# Substitutions in a Minibinder Against a Tautomerase Family Protein

The target is a tautomerase family protein from Methanoculleus.

Target sequence: MPLVKIEIRMGKPVEYRRSMIESVRRAFIEALQTPEAALWIRVCERKEENFPLPPGRSDDAILIEVSLMPGRTAEKKEALFRAIVGNLGRSPGIRPEDLCIVLYEPPVENWAERGERFAAPPG

Starting binder sequence: NPYDELIDELERIREALSDLLGKVFNDPSLDPDVKKELTKRIIRAHGRAFKLQEAVKDEKEEFERRQ

Folding the sequences together gives this model.
């Protein structure tokens, strides 16, 4: 299940945030053929003082953190990055200069779903 | 409280700008270049309304400290 956290400065319109979520959702479907129900995308708004901007970035700066299970090829990951950049550029209109994407691939044993860990019997 | 009234009006303005943005996003008849420019300007206008709302909230806090 891909987990996506989109971090932005506070104050963007509701429809802007909705468009961001939709554009990222479509990028996963297009690039990785991810089932729609398998995505968990969330937008986290930060107060301006808690989200300083590196030089060259605007108030539209976005940090996207993606967690995926391991095993995808470099080509698939590149396709995902291009789809995210392209889709966000179309709607809500994010410049590539404002976008930073980090991909994490935690080992399979570091995932727990439905709120439970698998526990093996002592052996 | 006059600060609360200003904050509420600014919230209404921000909601209206967000609604307009949604209409532009969803209008298939708009030329893509016009759509891009309109969305950019609407997002900017919303941002200015947000900044003004934040300034009014700061003034309210300052007023309350002086009480």
């Amino acid at each position: 299940m891909p987990l996506v956290k989109i971090e932005i400065r506070m104050g963007k319109p509701v429809e802007y945030r909705r468009s961001m979520i939709e554009s990222v959702r479509r990028a996963f479907i297009e690039a990785l053929q991810t089932p729609e129900a398998a995505l968990w995308i969330r937008v986290c708004e930060r107060k301006e003082e808690n989200f300083p901007l590196p030089p060259g970035r605007s108030d539209d700066a976005i940090l996207i953190e993606v967690s995926l299970m391991p095993g995808r090829t470099a080509e698939k990951k590149e396709a995902l990055f291009r789809a995210i950049v392209g889709n966000l550029g179309r709607s809500p209109g994010i410049r590539p200069e404002d976008l930073c994407i980090v991909l994490y691939e935690p080992p399979v044993e570091n995932w727990a779903e439905r709120g439970e860990r698998f526990a093996a019997p002592p052996g | 409280n006059p600060y609360d009234e200003l904050i509420d009006e600014l919230e209404r303005i921000r909601e209206a700008l967000s609604d307009l943005l949604g209409k532009v996003f969803n209008d298939p008849s708009l030329d893509p270049d016009v759509k891009k420019e309109l969305t950019k300007r609407i997002i900017r206008a919303h941002g200015r309304a947000f900044k003004l709302q934040e300034a009014v909230k700061d003034e309210k806090e300052e007023f309350e400290r002086r009480q």

All structures and binding effects described here are computed rather than measured.

1. The first design carries Arg14→Tyr + Phe50→Tyr. In the starting binder, Arg14 on helix 1 grazes target Gly11, while Phe50 on helix 2 rests against target Met10 and Gly11. If we introduce both substitutions, the prediction is much looser binding. No reliable bound arrangement emerges, so neither tyrosine can be singled out. The starting binder remains the parent sequence, on which the next design is built.

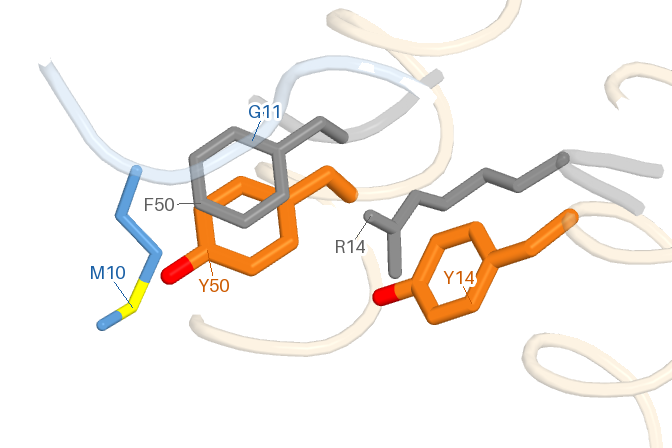
Phe50→Tyr + Arg14→Tyr near target Met10 and Gly11, with old side chains in gray, new ones in orange and target residues in blue. Here and below, any dashes link polar atoms that lie close in one sampled model; the description keeps to bonds found in a majority of the models.

2. Leu21→Tyr changes a helix 1 residue that lies against target Pro13, Glu15 and Tyr16. Against the target, this makes for a far worse predicted binder. The variant cannot be placed with confidence, probably because a large, rigid ring does not fit the space that leucine occupies. Leu21 stays.

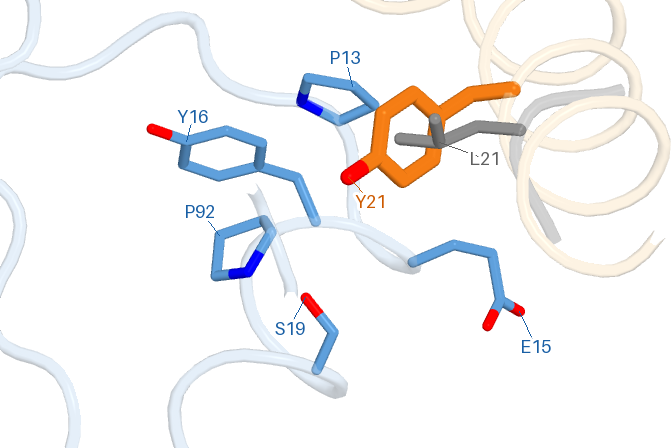
Leu21→Tyr beside target Pro13, Glu15 and Tyr16.

3. Ile43→Val removes one carbon from a helix 2 side chain that touches target Tyr16. The substitution is expected to improve binding. Valine keeps that contact and adds target Lys12 and Pro13, which suggests that its shape lets the helix settle more closely against this loop. This design becomes the parent sequence.

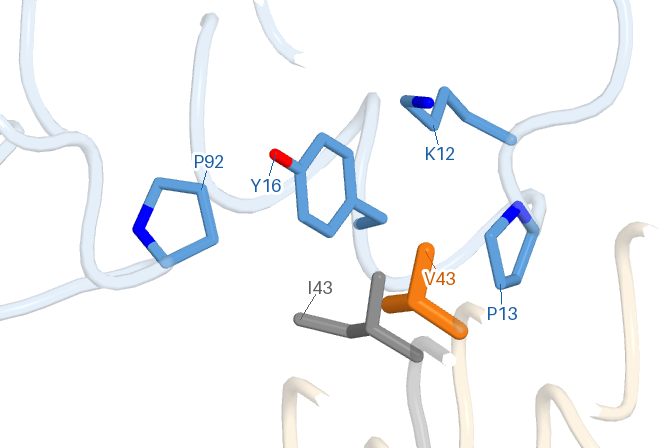
Ile43→Val beside target Lys12, Pro13 and Tyr16.

4. Next comes Ser18→Glu + His46→Val + Phe50→Leu. Binder Ser18 hydrogen bonds to the target backbone at Val14 and Glu15, and His46 does so at Gly11; both touch target Pro13, while Phe50 covers target Met10 and Gly11. Relative to the parent sequence, predicted binding deteriorates sharply. There is no dependable model of the complex. Lost backbone bonds are a plausible cause, since neither valine nor charged glutamate has a side-chain donor.

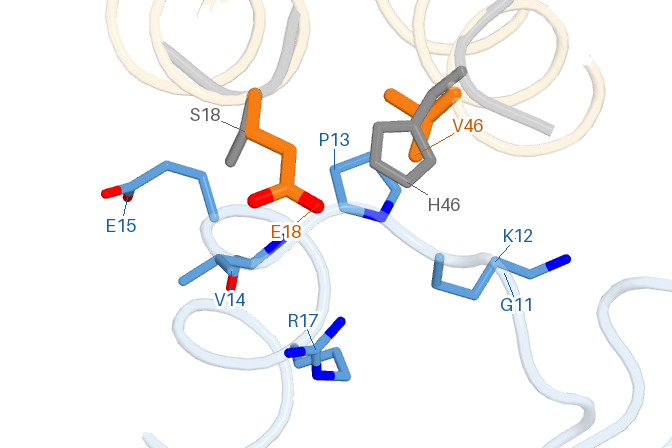
His46→Val + Ser18→Glu, overlaid on the earlier design's pose, near target Gly11, Pro13, Val14 and Glu15.

5. Glu5→Pro alters a helix 1 residue with no lasting target contact. Once it is introduced, the modelled binder is neither appreciably tighter nor weaker. Proline also stays clear of the target. It usually disrupts helices, but may be tolerated this near the start of one. The substitution is not carried forward.

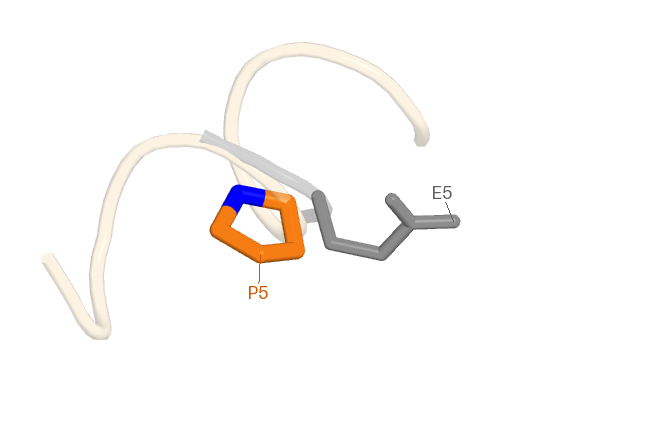
Glu5→Pro, with no target residue close enough to draw.

6. In Ser18→Asn + Val56→Ala, the serine being replaced touches target Pro13 and bonds to the backbone of Val14 and Glu15, while the valine has no steady partner on the target. The computed interaction benefits. Asn18 preserves serine's contacts and also nestles against target Val14 and Glu15. Elsewhere, binder Lys36 gains a hydrogen bond to the backbone of target Gly89, and binder His46 loses touch with target Lys12. Asparagine may cap the exposed backbone at the start of the target helix while filling more space, although an indirect contribution from Ala56, still outside the interface, cannot be excluded. Both substitutions enter the parent sequence.

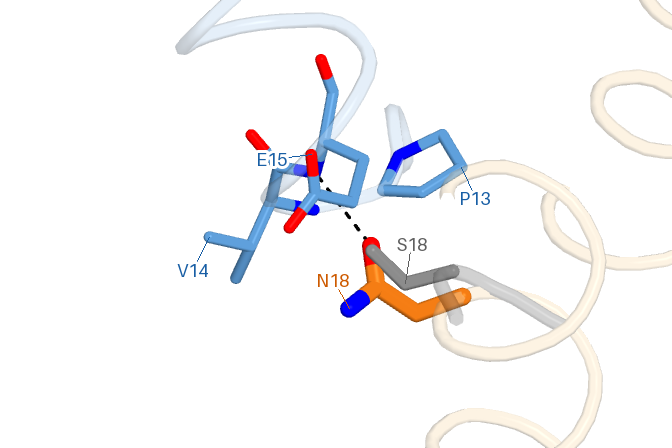
Ser18→Asn beside target Pro13, Val14 and Glu15.

7. Asn18→Tyr + Thr39→Tyr replaces that backbone-bonding asparagine and a helix 2 threonine that leans on target Tyr16. If we introduce the pair, we see much looser predicted binding. The binder finds no convincing placement. Tyrosine at position 18 is probably too long to reproduce the backbone bonds, but this design cannot separate the two substitutions.

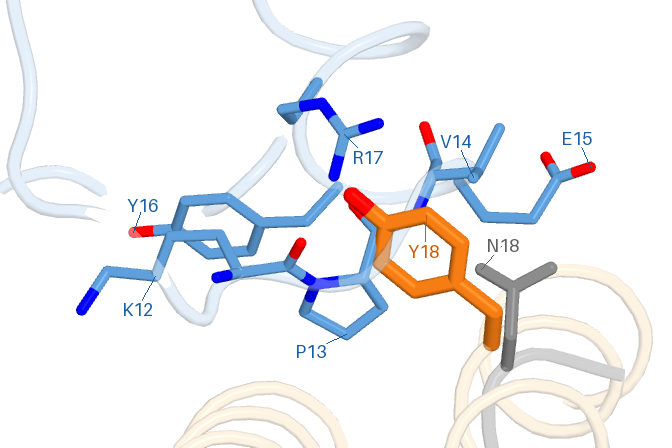
Asn18→Tyr, overlaid on the earlier design's pose, near target Pro13, Val14 and Glu15.

8. Phe25→Leu exchanges a helix 1 ring that meets target Glu15, Ser19 and Pro92. It makes for an essentially unchanged binder in the prediction. Leucine retains only the Glu15 contact, so the ring's wider reach appears to add little. The parent sequence keeps Phe25.

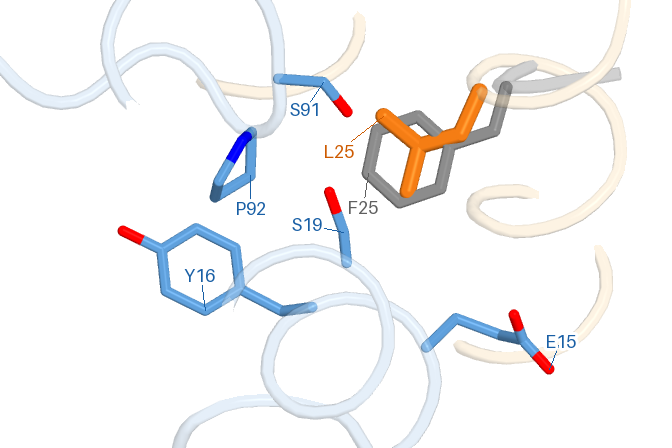
Phe25→Leu near target Glu15, Ser19 and Pro92.

9. Thr39→Tyr now appears alone, replacing the threonine beside target Tyr16. It is expected to weaken binding greatly. The new ring lies against target Pro92 instead; binder Leu21 loses target Tyr16, and binder Phe25 loses target Glu15 and Ser19. The added bulk seems to pry neighbouring contacts apart, and this substitution is enough for a large predicted loss even with Asn18 intact.

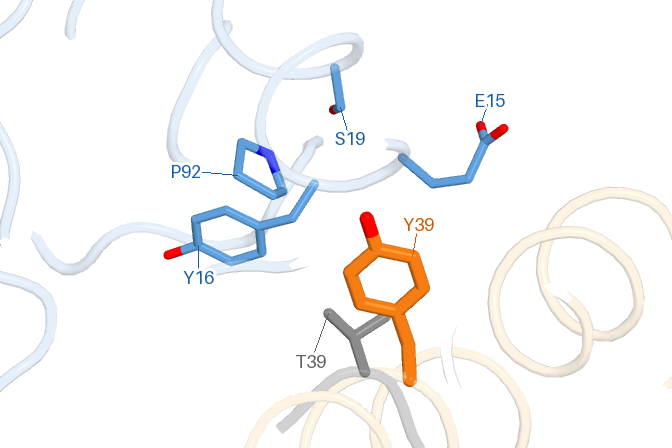
Thr39→Tyr near target Tyr16 and Pro92.

10. Phe25→His + Thr39→Val changes the ring touching target Glu15, Ser19 and Pro92, and the threonine touching target Tyr16. Compared with the parent sequence, computed binding deteriorates severely. His25 hydrogen bonds to target Ser91 and contacts Pro92, which Val39 only brushes. The new bond apparently cannot make up for the contacts lost along the target helix, though each substitution's share is unknown.

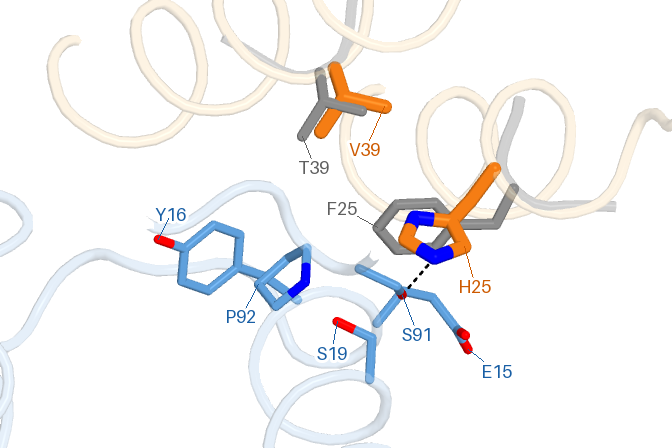
Phe25→His + Thr39→Val near target Tyr16, Ser91 and Pro92.

11. His46→Asn + Phe50→His + Lys51→Ile reworks helix 2. Here His46 bonds to the backbone of target Gly11, Phe50 covers target Met10 and Gly11, and Lys51 forms a salt bridge with target Glu48. With these substitutions, the binder is predicted to become far weaker. No trustworthy complex is obtained. Isoleucine cannot form the salt bridge and histidine is more polar than phenylalanine, so several losses may combine.

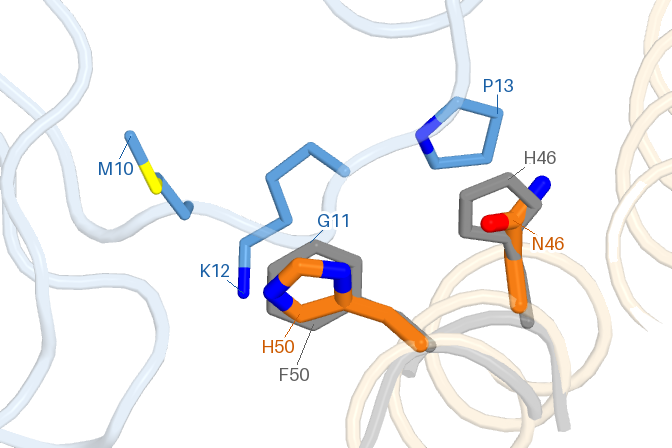
Phe50→His + His46→Asn, overlaid on the earlier design's pose, near target Met10, Gly11, Lys12 and Pro13.

12. The next design is Gly22→His + Phe25→Arg + Lys36→Asp. Binder Gly22 skims target Glu15, Phe25 meets target Glu15, Ser19 and Pro92, and Lys36 bonds to target Gly89 while lying along Arg90. The modelled interaction suffers badly. His22 hydrogen bonds to target Glu15, and Arg25 forms a salt bridge with it and a hydrogen bond to target Ser91. However, Asp36 disengages and binder Thr39 loses target Tyr16. The new polar pairs may not repay the cost of shedding water and disturbing the packing.

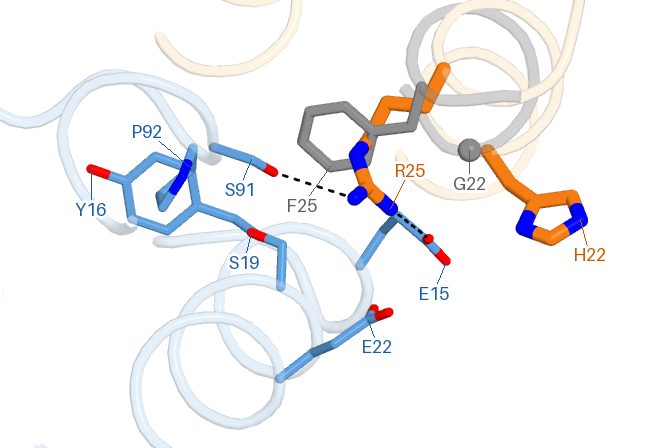
Phe25→Arg + Gly22→His near target Glu15, Ser19 and Ser91.

13. Gly22→Ser + Phe25→Asp + Phe50→Val alters two residues facing target Glu15, along with the ring over target Met10 and Gly11. If we introduce all three, much looser binding is predicted. The binder shifts: Ser22 only grazes target Glu15, Asp25 has no stable contact, and Val50 scarcely reaches target Gly11. Binder Asn18, Leu21 and Lys36 also lose contacts. Repulsion between Asp25 and target Glu15, and the smaller surface of Val50, are both plausible causes.

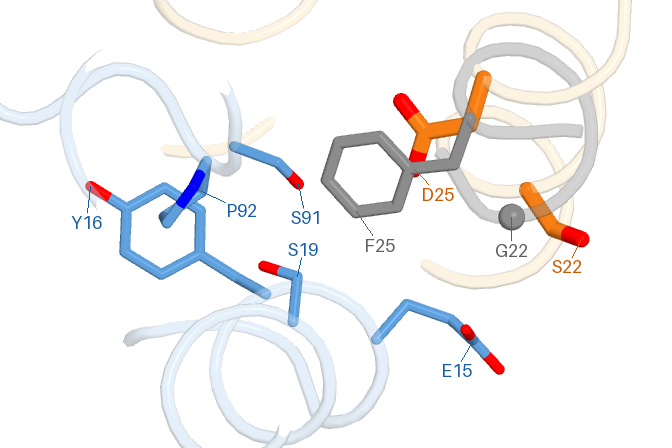
Phe25→Asp + Gly22→Ser near target Glu15, Ser19 and Pro92.

14. Ala16→Glu + Phe25→Leu + Lys36→Arg changes an alanine outside the interface, the ring against target Glu15, Ser19 and Pro92, and the lysine bonded to target Gly89. Together they make for a better predicted binder. Glu16 makes no steady contact, Leu25 touches target Pro92, and Arg36 just brushes target Gly89 and Gly93. These sparser contacts do not explain the gain. Leu25 alone was neutral in design 8, which points to the other substitutions or to the combination. All three join the parent sequence.

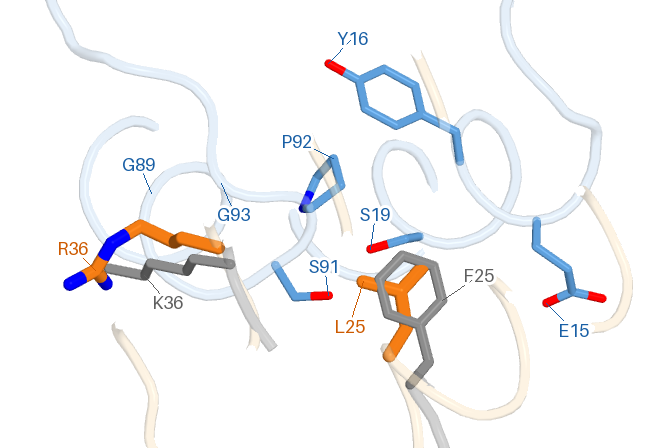
Phe25→Leu + Lys36→Arg near target Glu15, Gly89, Pro92 and Gly93.

15. Asn18→Leu + Leu25→Tyr + Thr39→Val replaces residues that meet, respectively, the target's Val14 and Glu15 backbone, Pro92 and Tyr16. The set is expected to weaken binding substantially. The bound position is left uncertain. Leucine resembles asparagine in size but has no hydrogen-bonding side chain, a likely handicap, although the other substitutions may also contribute.

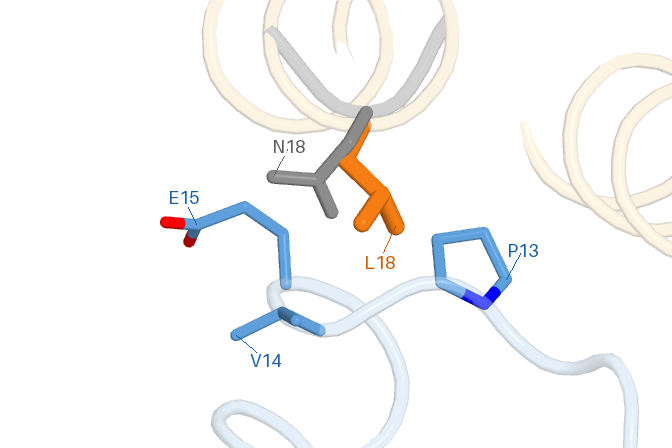
Asn18→Leu, overlaid on the earlier design's pose, near target Pro13, Val14 and Glu15.

16. Arg36→Pro + Phe50→His changes the arginine grazing target Gly89 and Gly93 and the ring covering target Met10 and Gly11. Relative to the parent sequence, predicted binding deteriorates markedly. Pro36 has no lasting contact, and His50 keeps target Gly11 but loses Met10. A polar ring may suit methionine poorly, and proline may strain helix 2.

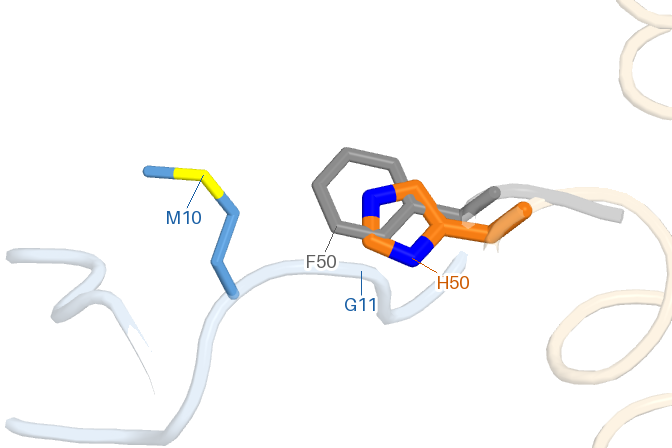
Phe50→His beside target Met10 and Gly11.

17. Val43→Gln replaces the valine set against target Lys12, Pro13 and Tyr16. Once it is introduced, the binder is predicted to hold about as tightly as before. Gln43 still touches target Pro13 and Tyr16 and hydrogen bonds to Lys12 and Asp60. Binder Leu25 trades target Pro92 for Glu15, while binder Thr39 picks up Pro92. The new bonds may merely offset the cost of burying an amide. Val43 stays.

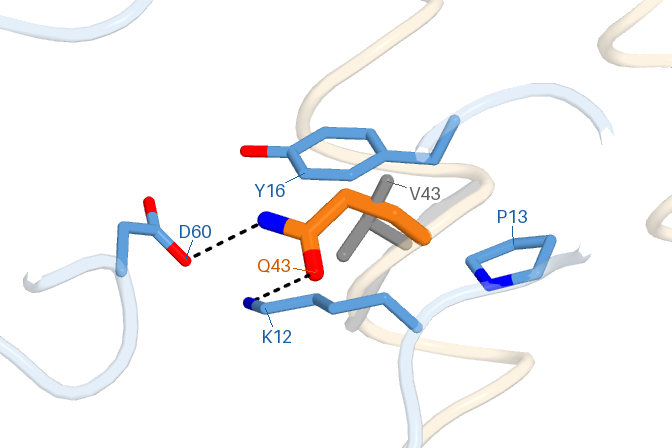
Val43→Gln near target Lys12, Pro13, Tyr16 and Asp60.

18. Leu21→Val + Arg36→Ile changes the leucine against target Pro13, Glu15 and Tyr16 and the arginine skimming target Gly89 and Gly93. The computed interaction is largely unaffected. Val21 retains only target Pro13, while Ile36 settles against target Gly93. Either the lost contacts matter little or the new one compensates. The parent sequence is retained.

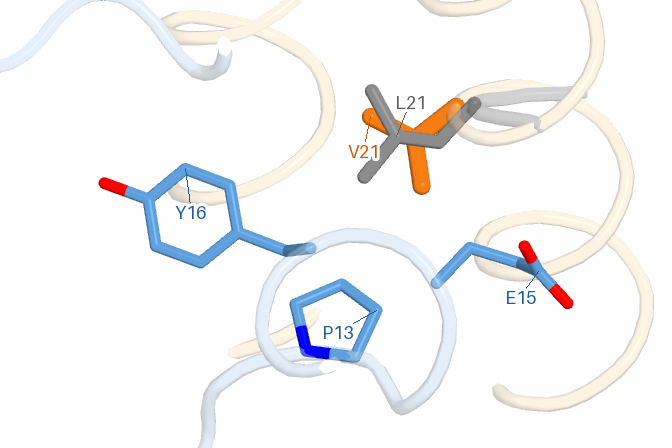
Leu21→Val beside target Pro13, Glu15 and Tyr16.

The best sequence overall is design 14, which is predicted to bind far better than the starting binder, with a confidently modelled interface. It carries Ala16→Glu + Ser18→Asn + Phe25→Leu + Lys36→Arg + Ile43→Val + Val56→Ala.

Final binder sequence: NPYDELIDELERIREELNDLLGKVLNDPSLDPDVKRELTKRIVRAHGRAFKLQEAAKDEKEEFERRQ

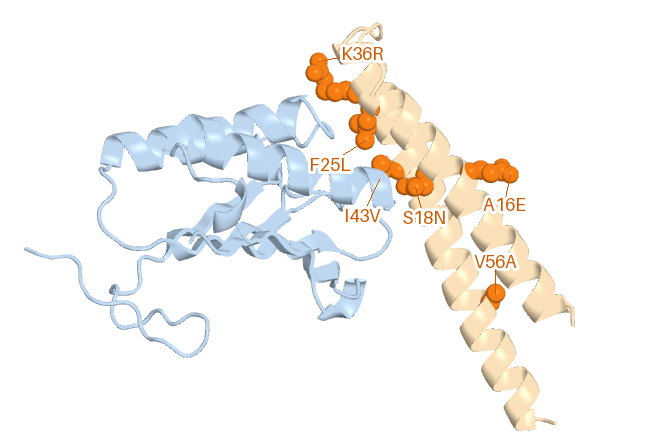
The whole final complex, with the target in pale blue, the binder in pale orange and side chains that differ from the start as orange spheres.

The predictions favor a binder that fits closely around the target's Met10 to Tyr16 segment, where a loop runs into a helix. Binder positions 18 and 46 suit polar side chains that bond to exposed backbone, here asparagine and histidine. Around target Pro13 and Tyr16, moderately sized side chains are favored: Leu21, Thr39 and Val43, with glutamine an equal alternative at 43. Binder Phe50 covers target Met10 and Gly11, and binder Lys51 pairs with target Glu48. Position 25 accepts leucine or phenylalanine.

The clearest thing to avoid is tyrosine at binder position 21 or 39, since either alone causes a large predicted loss. Designs that replace His46, Phe50 or Lys51, put glutamate, leucine or tyrosine at 18, or make 25 polar also fare poorly, though always alongside other substitutions. Extra hydrogen bonds and salt bridges do not by themselves promise tighter predicted binding, particularly when they come at the expense of packing against target Tyr16.